Client: The target is a tail fiber domain-containing protein from Rhodobacterales: MRAKLLTVDGSGSGIDADLLDGSHASAFALLSGATFSGVVTAPNFVSSSDARLKSDIAPIADALAKVQALTGVTFTMAGSDARQMGLIAQEVQSVAPEAVVEAEGILRLAYGNLVGLLVEAIKDLAQEVDQLKRSAP

The starting antibody Fv is: VH: QVQLVQSGAEVKKPGASVKVSCKASGYIFTKHPMNWVRQAPGQGLEWMGEIYPARDRIYYDEKFQGRVTMTRDTSISTAYMELSRLRSDDTAVYYCARETRSPYEGFDYWGQGTTVTVSS VL: DIQMTQSPSFLSASVGDRVTITCRASQSVDSSLAWYQQKPEKAPKRLIYKASNLDSGVPSRFSGSGSGTEFTLTISSLQPEDFATYYCQQNDRLPITFGQGTKLEIK

Folding the sequences together gives this model.
């Protein structure tokens, strides 16, 4: 029995290994995606951003007002005494749902997505500052 | 394509008011200041004021202070200029003109103009 | 207020001529000057912004120069479609002001 399984075992056979080097599949991240319970550290995280991969591209409207509706906060996470800094997902959802992901009943933030909002908000603010300077006596 | 479409020609009597509309399309209306410029027959260009639609912030040229009102409706991307207590020397073509997002670059798109004639 | 003075007010020239229009500001406007072309019964069209930058779709025979208080618009070889009225505009500070215009006609 064992020798016959070894001769037919392969991709698409329907017979899969329980372990890889003594670890169950739950110990590995799939290339199709994973959810981590701990901190992920890397020298960089690089996202696909080529214009050819995007459609229906439009500038973010009302960016400064959207940013002004958010509160930068410090907090601690449950089970930790370390102070952290960030945003409240429910507030972000109300103005920038494109940066919010719901999984397992919890709202999560794609903090990197907010860069687009911040770029447009800074440009809106810079425009207002320059206009005020131009109107000053 | 950026386009500014103004309301039609108006004939008014002295003492009346006129309100000219300028409907914007092809860009995000609140990202650009809107300016109003007039031109009397055979004369040069005269700046009247500007409105920044995002903040409803307005500056009027001193010559028109007290007679001009600039407003906007962001839900329909439309700017308005109202001139009250009209005189015969207010006869002119009135233009709306979009200011660039970068300051100091002037007006990159203009409406077709609205002729206002003030005659007794 | 910054006063803008154009010279000449009127210019007669032939196709192929080189033409220069001058604009002077009563105070420095740095490089915050635009040039507009206006044909009869049409809205103005921006040609030059920030003193020397050619707007998109404007022929390369048009050029602008200057800073501070003195600016020029140059057309290197006049074409029939260039006969129009030209305005300078300062946009360094409010109120925005225009030159009185230069009417360019066929000789």
């Amino acid at each position: 029995m064992r020798a016959k399984l070894l001769t037919v075992d392969g991709s698409g056979s329907g017979i899969d290994a329980d372990l890889l080097d003594g670890s169950h599949a739950s110990a590995f991240a799939l290339l199709s995606g994973a959810t981590f319970s701990g901190v992920v550290t890397a020298p960089n995280f690089v996202s696909s951003s080529d214009a050819r991969l995007k459609s229906d591209i439009a500038p973010i409207a009302d960016a400064l007002a959207k940013v002004q509706a958010l509160t930068g906060v410090t907090f601690t996470m449950a089970g930790s005494d370390a102070r952290q800094m960030g945003l409240i997902a429910q507030e972000v959802q109300s103005v920038a749902p494109e940066a919010v992901v719901e999984a397992e009943g919890i709202l999560r933030l794609a903090y990197g997505n907010l860069v687009g909002l911040l770029v447009e908000a800074i440009k809106d603010l810079a425009q207002e500052v320059d206009q005020l300077k131009r109107s000053a006596p | 394509q950026v386009q500014l479409v103004q309301s039609g020609a108006e004939v008014k009597k002295p003492g009346a008011s006129v309100k000219v509309s300028c409907k914007a399309s092809g860009y995000i209306f609140t990202k650009h200041p809107m300016n109003w410029v007039r031109q009397a027959p055979g004369q040069g260009l005269e700046w009247m004021g500007e409105i920044y639609p995002a903040r409803d912030r307005i500056y009027y040229d001193e010559k028109f202070q007290g007679r001009v009102t600039m407003t906007r409706d962001t839900s329909i991307s439309t700017a308005y200029m109202e001139l009250s207590r009209l005189r015969s020397d207010d006869t002119a073509v009135y233009y709306c003109a979009r200011e660039t997002r970068s300051p100091y670059e002037g007006f990159d798109y203009w409406g077709q103009g609205t002729t206002v004639t003030v005659s007794s | 207020d910054i006063q803008m003075t154009q010279s000449p007010s009127f210019l007669s020239a032939s196709v192929g001529d080189r033409v220069t229009i001058t604009c002077r500001a009563s105070q420095s406007v740095d490089s915050s000057l635009a040039w507009y072309q206006q044909k009869p019964e049409k809205a103005p069209k921006r040609l030059i912004y920030k003193a020397s930058n050619l707007d998109s779709g404007v022929p390369s025979r048009f050029s602008g120069s200057g800073s501070g208080t003195e600016f020029t618009l140059t057309i290197s070889s006049l074409q029939p479609e260039d006969f129009a009225t030209y305005y300078c505009q300062q946009n360094d500070r409010l109120p925005i002001t225009f030159g009185q215009g230069t009417k360019l006609e066929i000789k």

Consultant: All structures and binding effects here are model predictions, not experimental measurements.

Client: Numbering each chain sequentially, the first round makes heavy P103Y, light N91E and light R93E. The proline rests against target D130, and both light residues graze target R134.

Consultant: The calculation has no real preference, so the starting design remains the parent. The tyrosine adds contacts with target Q131 and R134, and light E91 forms a salt bridge to that arginine. However, heavy E99 and Y104 lose their contacts with it, so gains and losses may cancel.

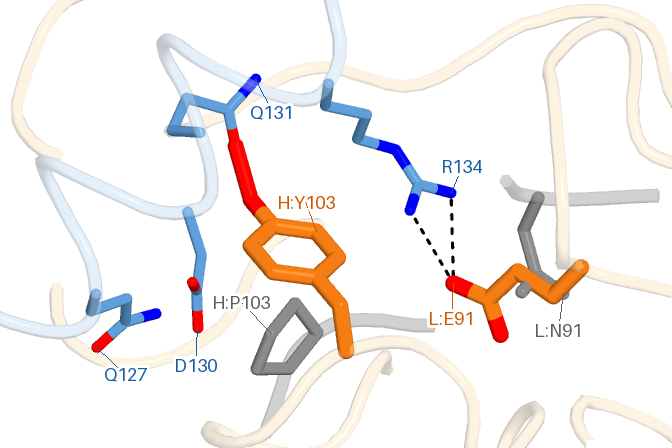
Heavy P103Y and light N91E near target D130, Q131 and R134, with old side chains gray, new ones orange and target residues blue. Dashes in these pictures mark polar contacts in a single prediction; the description keeps to bonds found in a majority of the models.

Client: What about heavy Y52M, heavy A54R and light L94N? The tyrosine lies against target Q127, E128 and Q131, the alanine has no stable contact, and the leucine touches target S135.

Consultant: This variant outperforms the parent in silico and takes its place. The methionine keeps contact with target Q131, the arginine pairs with target E128, and the asparagine hydrogen-bonds to target R134 and S135. The added polar pairing probably helps, though no replacement is isolated.

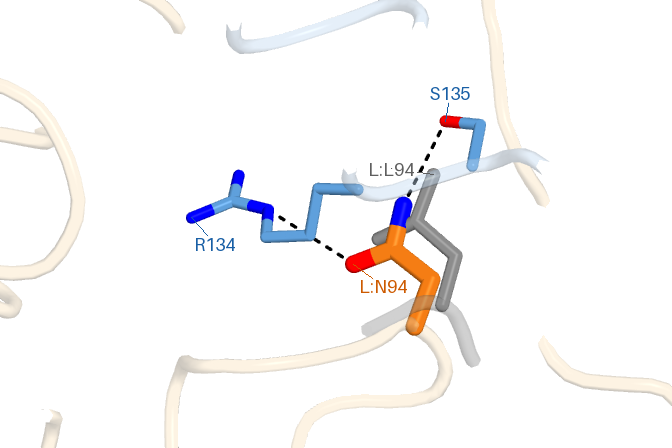
Light L94N beside target R134 and S135.

Client: Next come heavy P103I and light R93K. The proline meets target D130, while the arginine brushes target R134.

Consultant: The pair is favored by the calculation and carried forward. The isoleucine spans target D130, Q131 and R134, and its backbone hydrogen-bonds to that arginine. The lysine only skims the target's C-terminal end. Fuller coverage of the helix is a plausible reason, but the replacements share the credit.

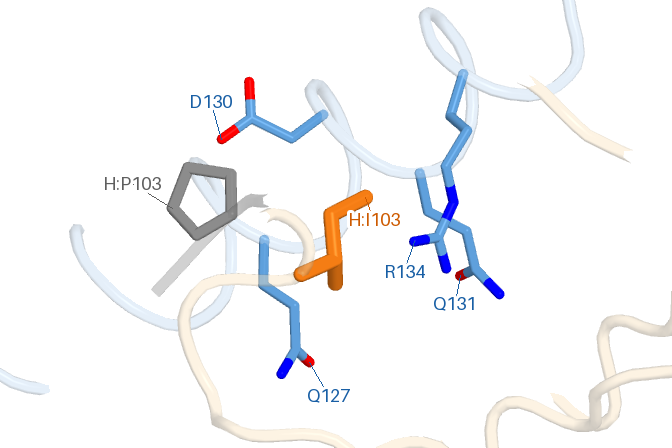
Heavy P103I with target Q127, D130, Q131 and R134.

Client: And heavy P33I with light D55Q? This proline just reaches target Q127, and the aspartate has no lasting contact.

Consultant: The result outperforms in silico and becomes the parent. The isoleucine settles against target Q131, as does heavy Y59, while heavy M52 and R57 gain contact with target E128. Light Q55 stays off the interface. A snugger fit may explain the gain, though the light replacement could contribute.

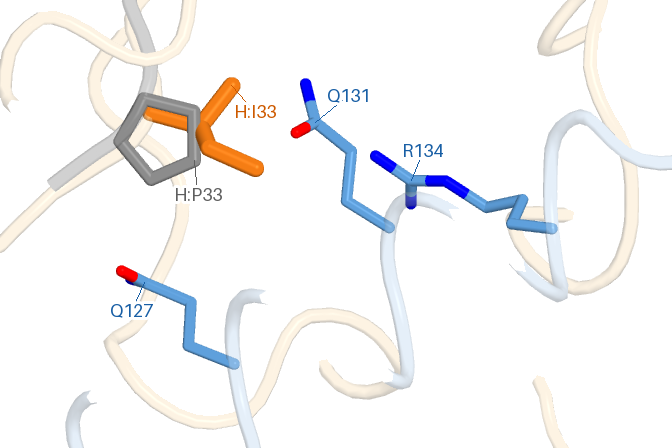
Heavy P33I near target Q127, Q131 and R134.

Client: How do heavy K31V and R101N fare? Both old residues form salt bridges with target E120. The lysine also hydrogen-bonds to target I60 and Q127, while the arginine pairs with target D124 and lies against target K123.

Consultant: They are strongly disfavored, and the parent stays. No reliable pose emerges, so new contacts are unknown. Removing two positive charges facing an acidic patch is the likely cause.

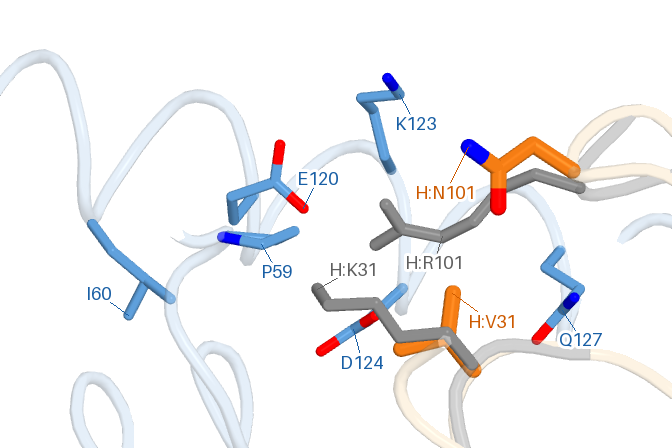
Heavy K31V and R101N laid onto the parent's pose, near target I60, E120, K123 and D124.

Client: Take heavy M52F, light S32Y and light I96L. The methionine touches target Q127, E128 and Q131, the serine has no steady partner, and the isoleucine meets target R134.

Consultant: The variant comes out about level, leaving the parent unchanged. Phenylalanine and leucine keep their predecessors' partners, and the tyrosine finds none. Heavy R54 gains contacts as heavy R57 loses some. Both contacting positions seem to tolerate another hydrophobic side chain.

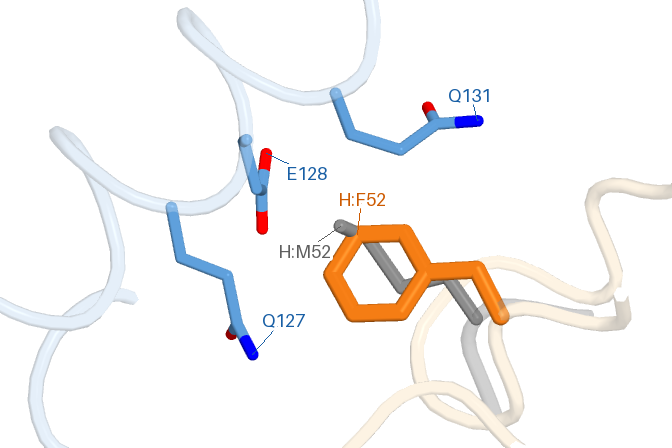
Heavy M52F beside target Q127, E128 and Q131.

Client: What of heavy K31S, M52N and I103P? On the target, the lysine engages I60, E120 and Q127, the methionine Q127, E128 and Q131, and the isoleucine D130, Q131 and R134.

Consultant: This set underperforms by a wide margin in silico. The serine retains only a backbone hydrogen bond to target Q127, the asparagine reaches only target Q131, and the proline only target D130. Losing a salt bridge and nonpolar coverage together probably accounts for it.

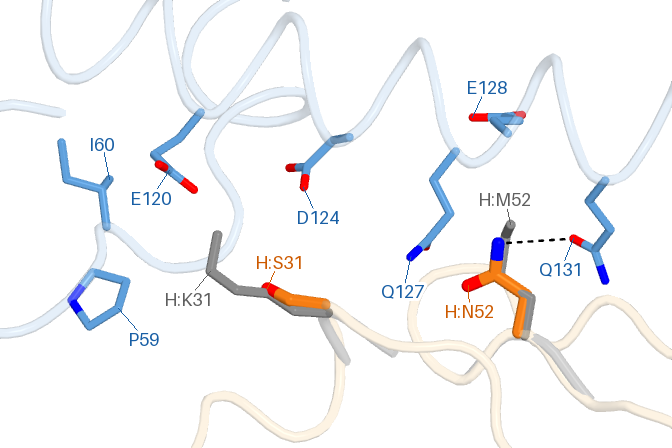
Heavy K31S and M52N with target I60, E120, Q127 and Q131.

Client: Another round pairs heavy I103P with light N94L. The isoleucine covers target D130, Q131 and R134, and the asparagine hydrogen-bonds to target R134 and S135.

Consultant: Restoring these starting residues is disfavored by the calculation. The proline touches only target D130. The leucine still contacts target R134 and S135 and keeps a backbone hydrogen bond, but its side chain can form none. Light N91 and I96 also release target R134, suggesting a looser fit around it.

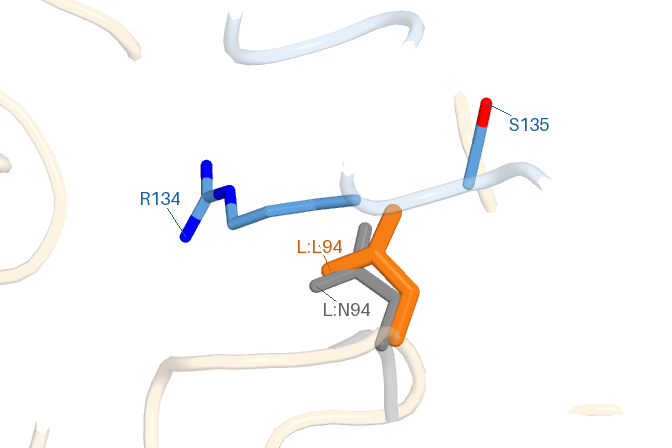
Light N94L next to target R134 and S135.

Client: Consider heavy E99A, heavy T100S and light N91P. The glutamate forms a salt bridge with target R134, the asparagine's backbone bonds to the same residue, and the threonine grazes target Q127.

Consultant: The prediction hardly moves, and the parent is kept. The alanine gives up the salt bridge, the serine still grazes target Q127, and the proline preserves the backbone bond. That bridge appears dispensable, perhaps because heavy E50 also pairs with target R134.

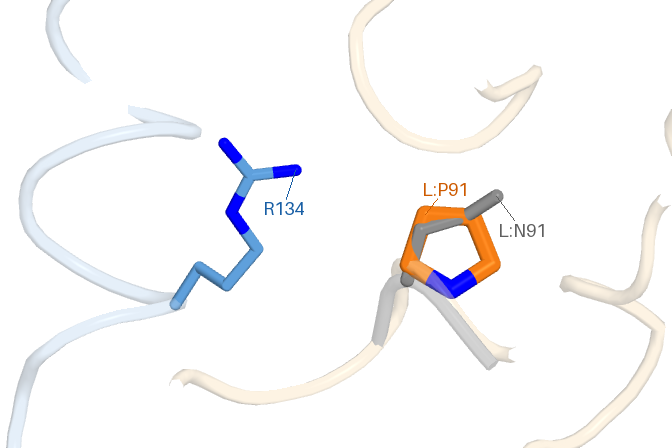
Light N91P beside target R134.

Client: What happens with heavy M52H and R57Y? The methionine sits against target Q127, E128 and Q131. The arginine pairs with target E128, hydrogen-bonds to target Q131 and touches target L132.

Consultant: They underperform the parent in silico. Both still touch target Q131, with the histidine hydrogen-bonding to target Q127 and the tyrosine to target S135. Neither reaches target E128, and the new bonds apparently cannot replace the lost charge pairing and packing.

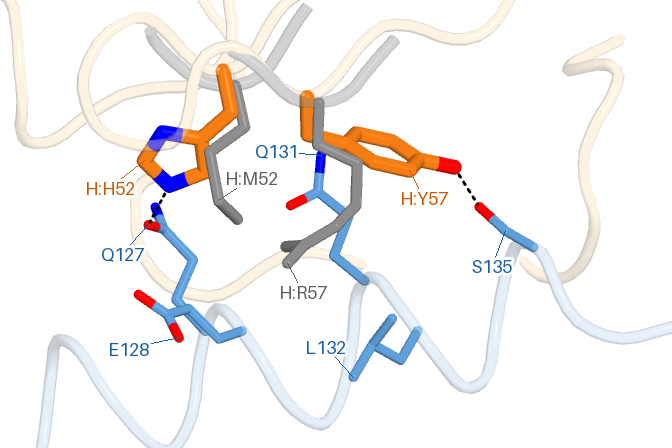
Heavy R57Y and M52H among target Q127, E128, Q131, L132 and S135.

Client: And heavy E50D with R54P? The glutamate bonds to target Q131 and R134, and the arginine to target E128 and the backbone of target D124.

Consultant: The calculation disfavors them. The shorter aspartate keeps the salt bridge to target R134 but misses target Q131, while the proline has no stable contact. Either loss could be responsible, and proline may also constrain the loop.

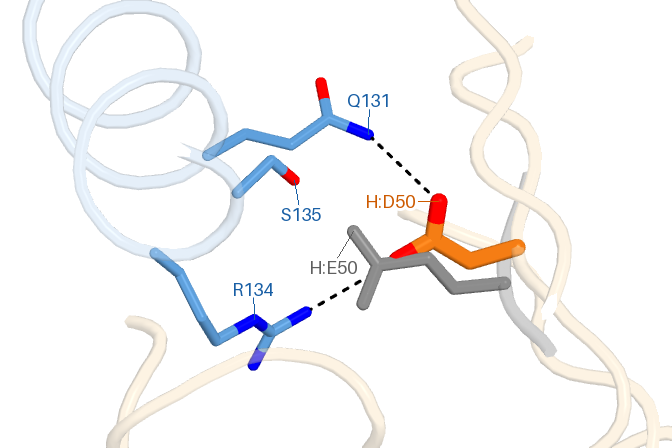
Heavy E50D near target Q131, R134 and S135.

Client: How about heavy E99Q and light K93Q? The glutamate pairs with target R134, and the lysine now hydrogen-bonds to the backbone of target K133.

Consultant: It is roughly a tie in silico, so the parent stands. Heavy Q99 hydrogen-bonds to target R134, which light Q93 merely brushes. Neither charge seems essential, consistent with the earlier round containing heavy E99A.

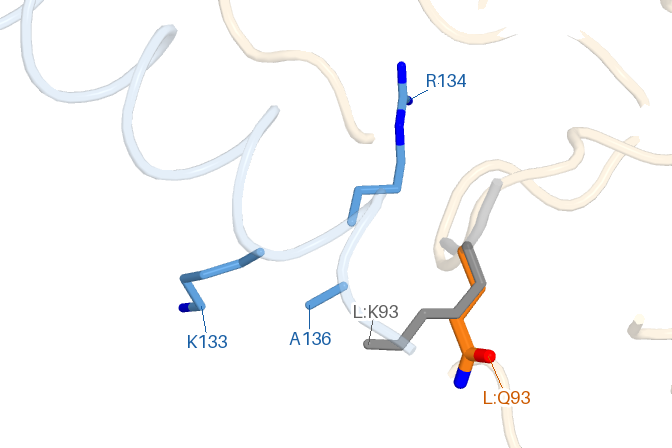
Light K93Q with target K133, R134 and A136.

Client: Now heavy M52H comes with heavy Y59S. The methionine contacts target Q127, E128 and Q131, and the tyrosine leans on target Q131 and S135.

Consultant: In silico, this combination underperforms. The histidine again hydrogen-bonds to target Q127 while leaving target E128, and the serine scarcely reaches target S135. Reduced packing is a reasonable explanation, although histidine is never tested alone.

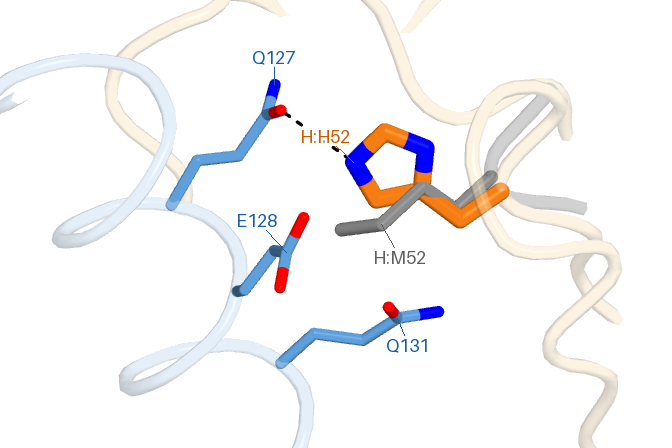
Heavy M52H against target Q127, E128 and Q131.

Client: What about heavy K31N, R57L and I103P? On the target, the lysine engages I60, E120 and Q127, the arginine E128, Q131 and L132, and the isoleucine D130, Q131 and R134.

Consultant: They are heavily disfavored by the calculation. The asparagine keeps only the backbone bond to target Q127, the leucine only contact with target Q131, and the proline only target D130. Lost salt bridges probably compound the thinner packing. Every round replacing heavy K31 falls sharply, but always alongside other replacements.

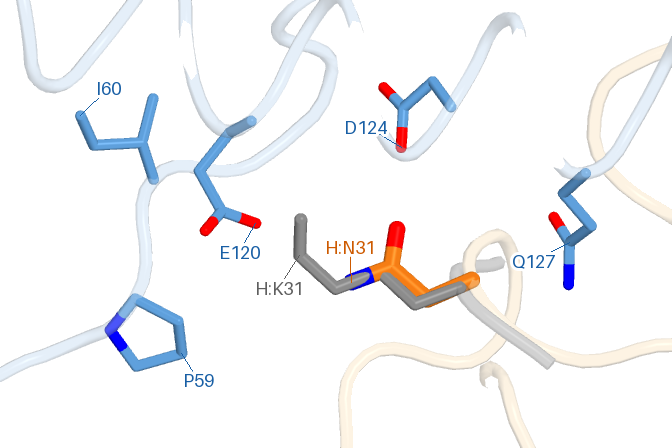
Heavy K31N near target I60, E120, D124 and Q127.

Client: Which design is best overall?

Consultant: The parent from round four, carrying heavy P33I, Y52M, A54R and P103I with light D55Q, R93K and L94N. It far outperforms the start in silico, with moderate confidence in its predicted interface. Its sequence is: VH: QVQLVQSGAEVKKPGASVKVSCKASGYIFTKHIMNWVRQAPGQGLEWMGEIMPRRDRIYYDEKFQGRVTMTRDTSISTAYMELSRLRSDDTAVYYCARETRSIYEGFDYWGQGTTVTVSS VL: DIQMTQSPSFLSASVGDRVTITCRASQSVDSSLAWYQQKPEKAPKRLIYKASNLQSGVPSRFSGSGSGTEFTLTISSLQPEDFATYYCQQNDKNPITFGQGTKLEIK

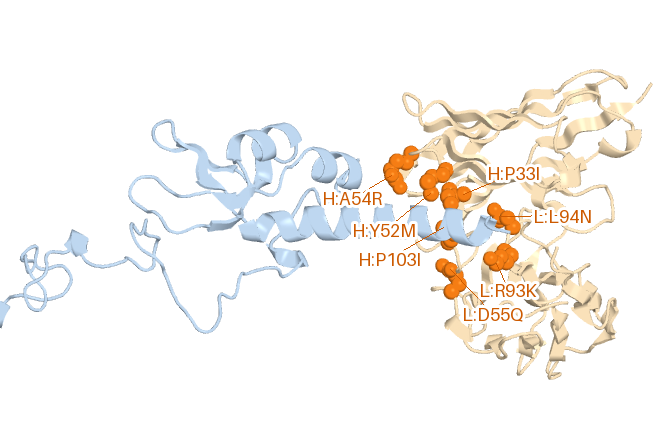
The final complex, with the target pale blue, the binder pale orange and side chains differing from the start as orange spheres.

Client: What does this target want from a binder?

Consultant: The predictions favor positive side chains at heavy 31 and 101, facing target E120 and D124, and arginines at heavy 54 and 57, joining heavy R55 around target E128. Near target Q131, they favor hydrophobic bulk: isoleucine at heavy 33 and 103, methionine or phenylalanine at heavy 52, and tyrosine at heavy 59. Around target R134, they favor glutamate at heavy 50 and a hydrogen-bonding asparagine at light 94, while heavy 99 and light 93 appear tolerant.

Because replacements come in groups, each preference is an inference. Together, the predictions argue against removing the positive charges facing the acidic residues, placing proline at heavy 54 or 103, or trading the bulk at heavy 52 and 59 for small or more polar side chains.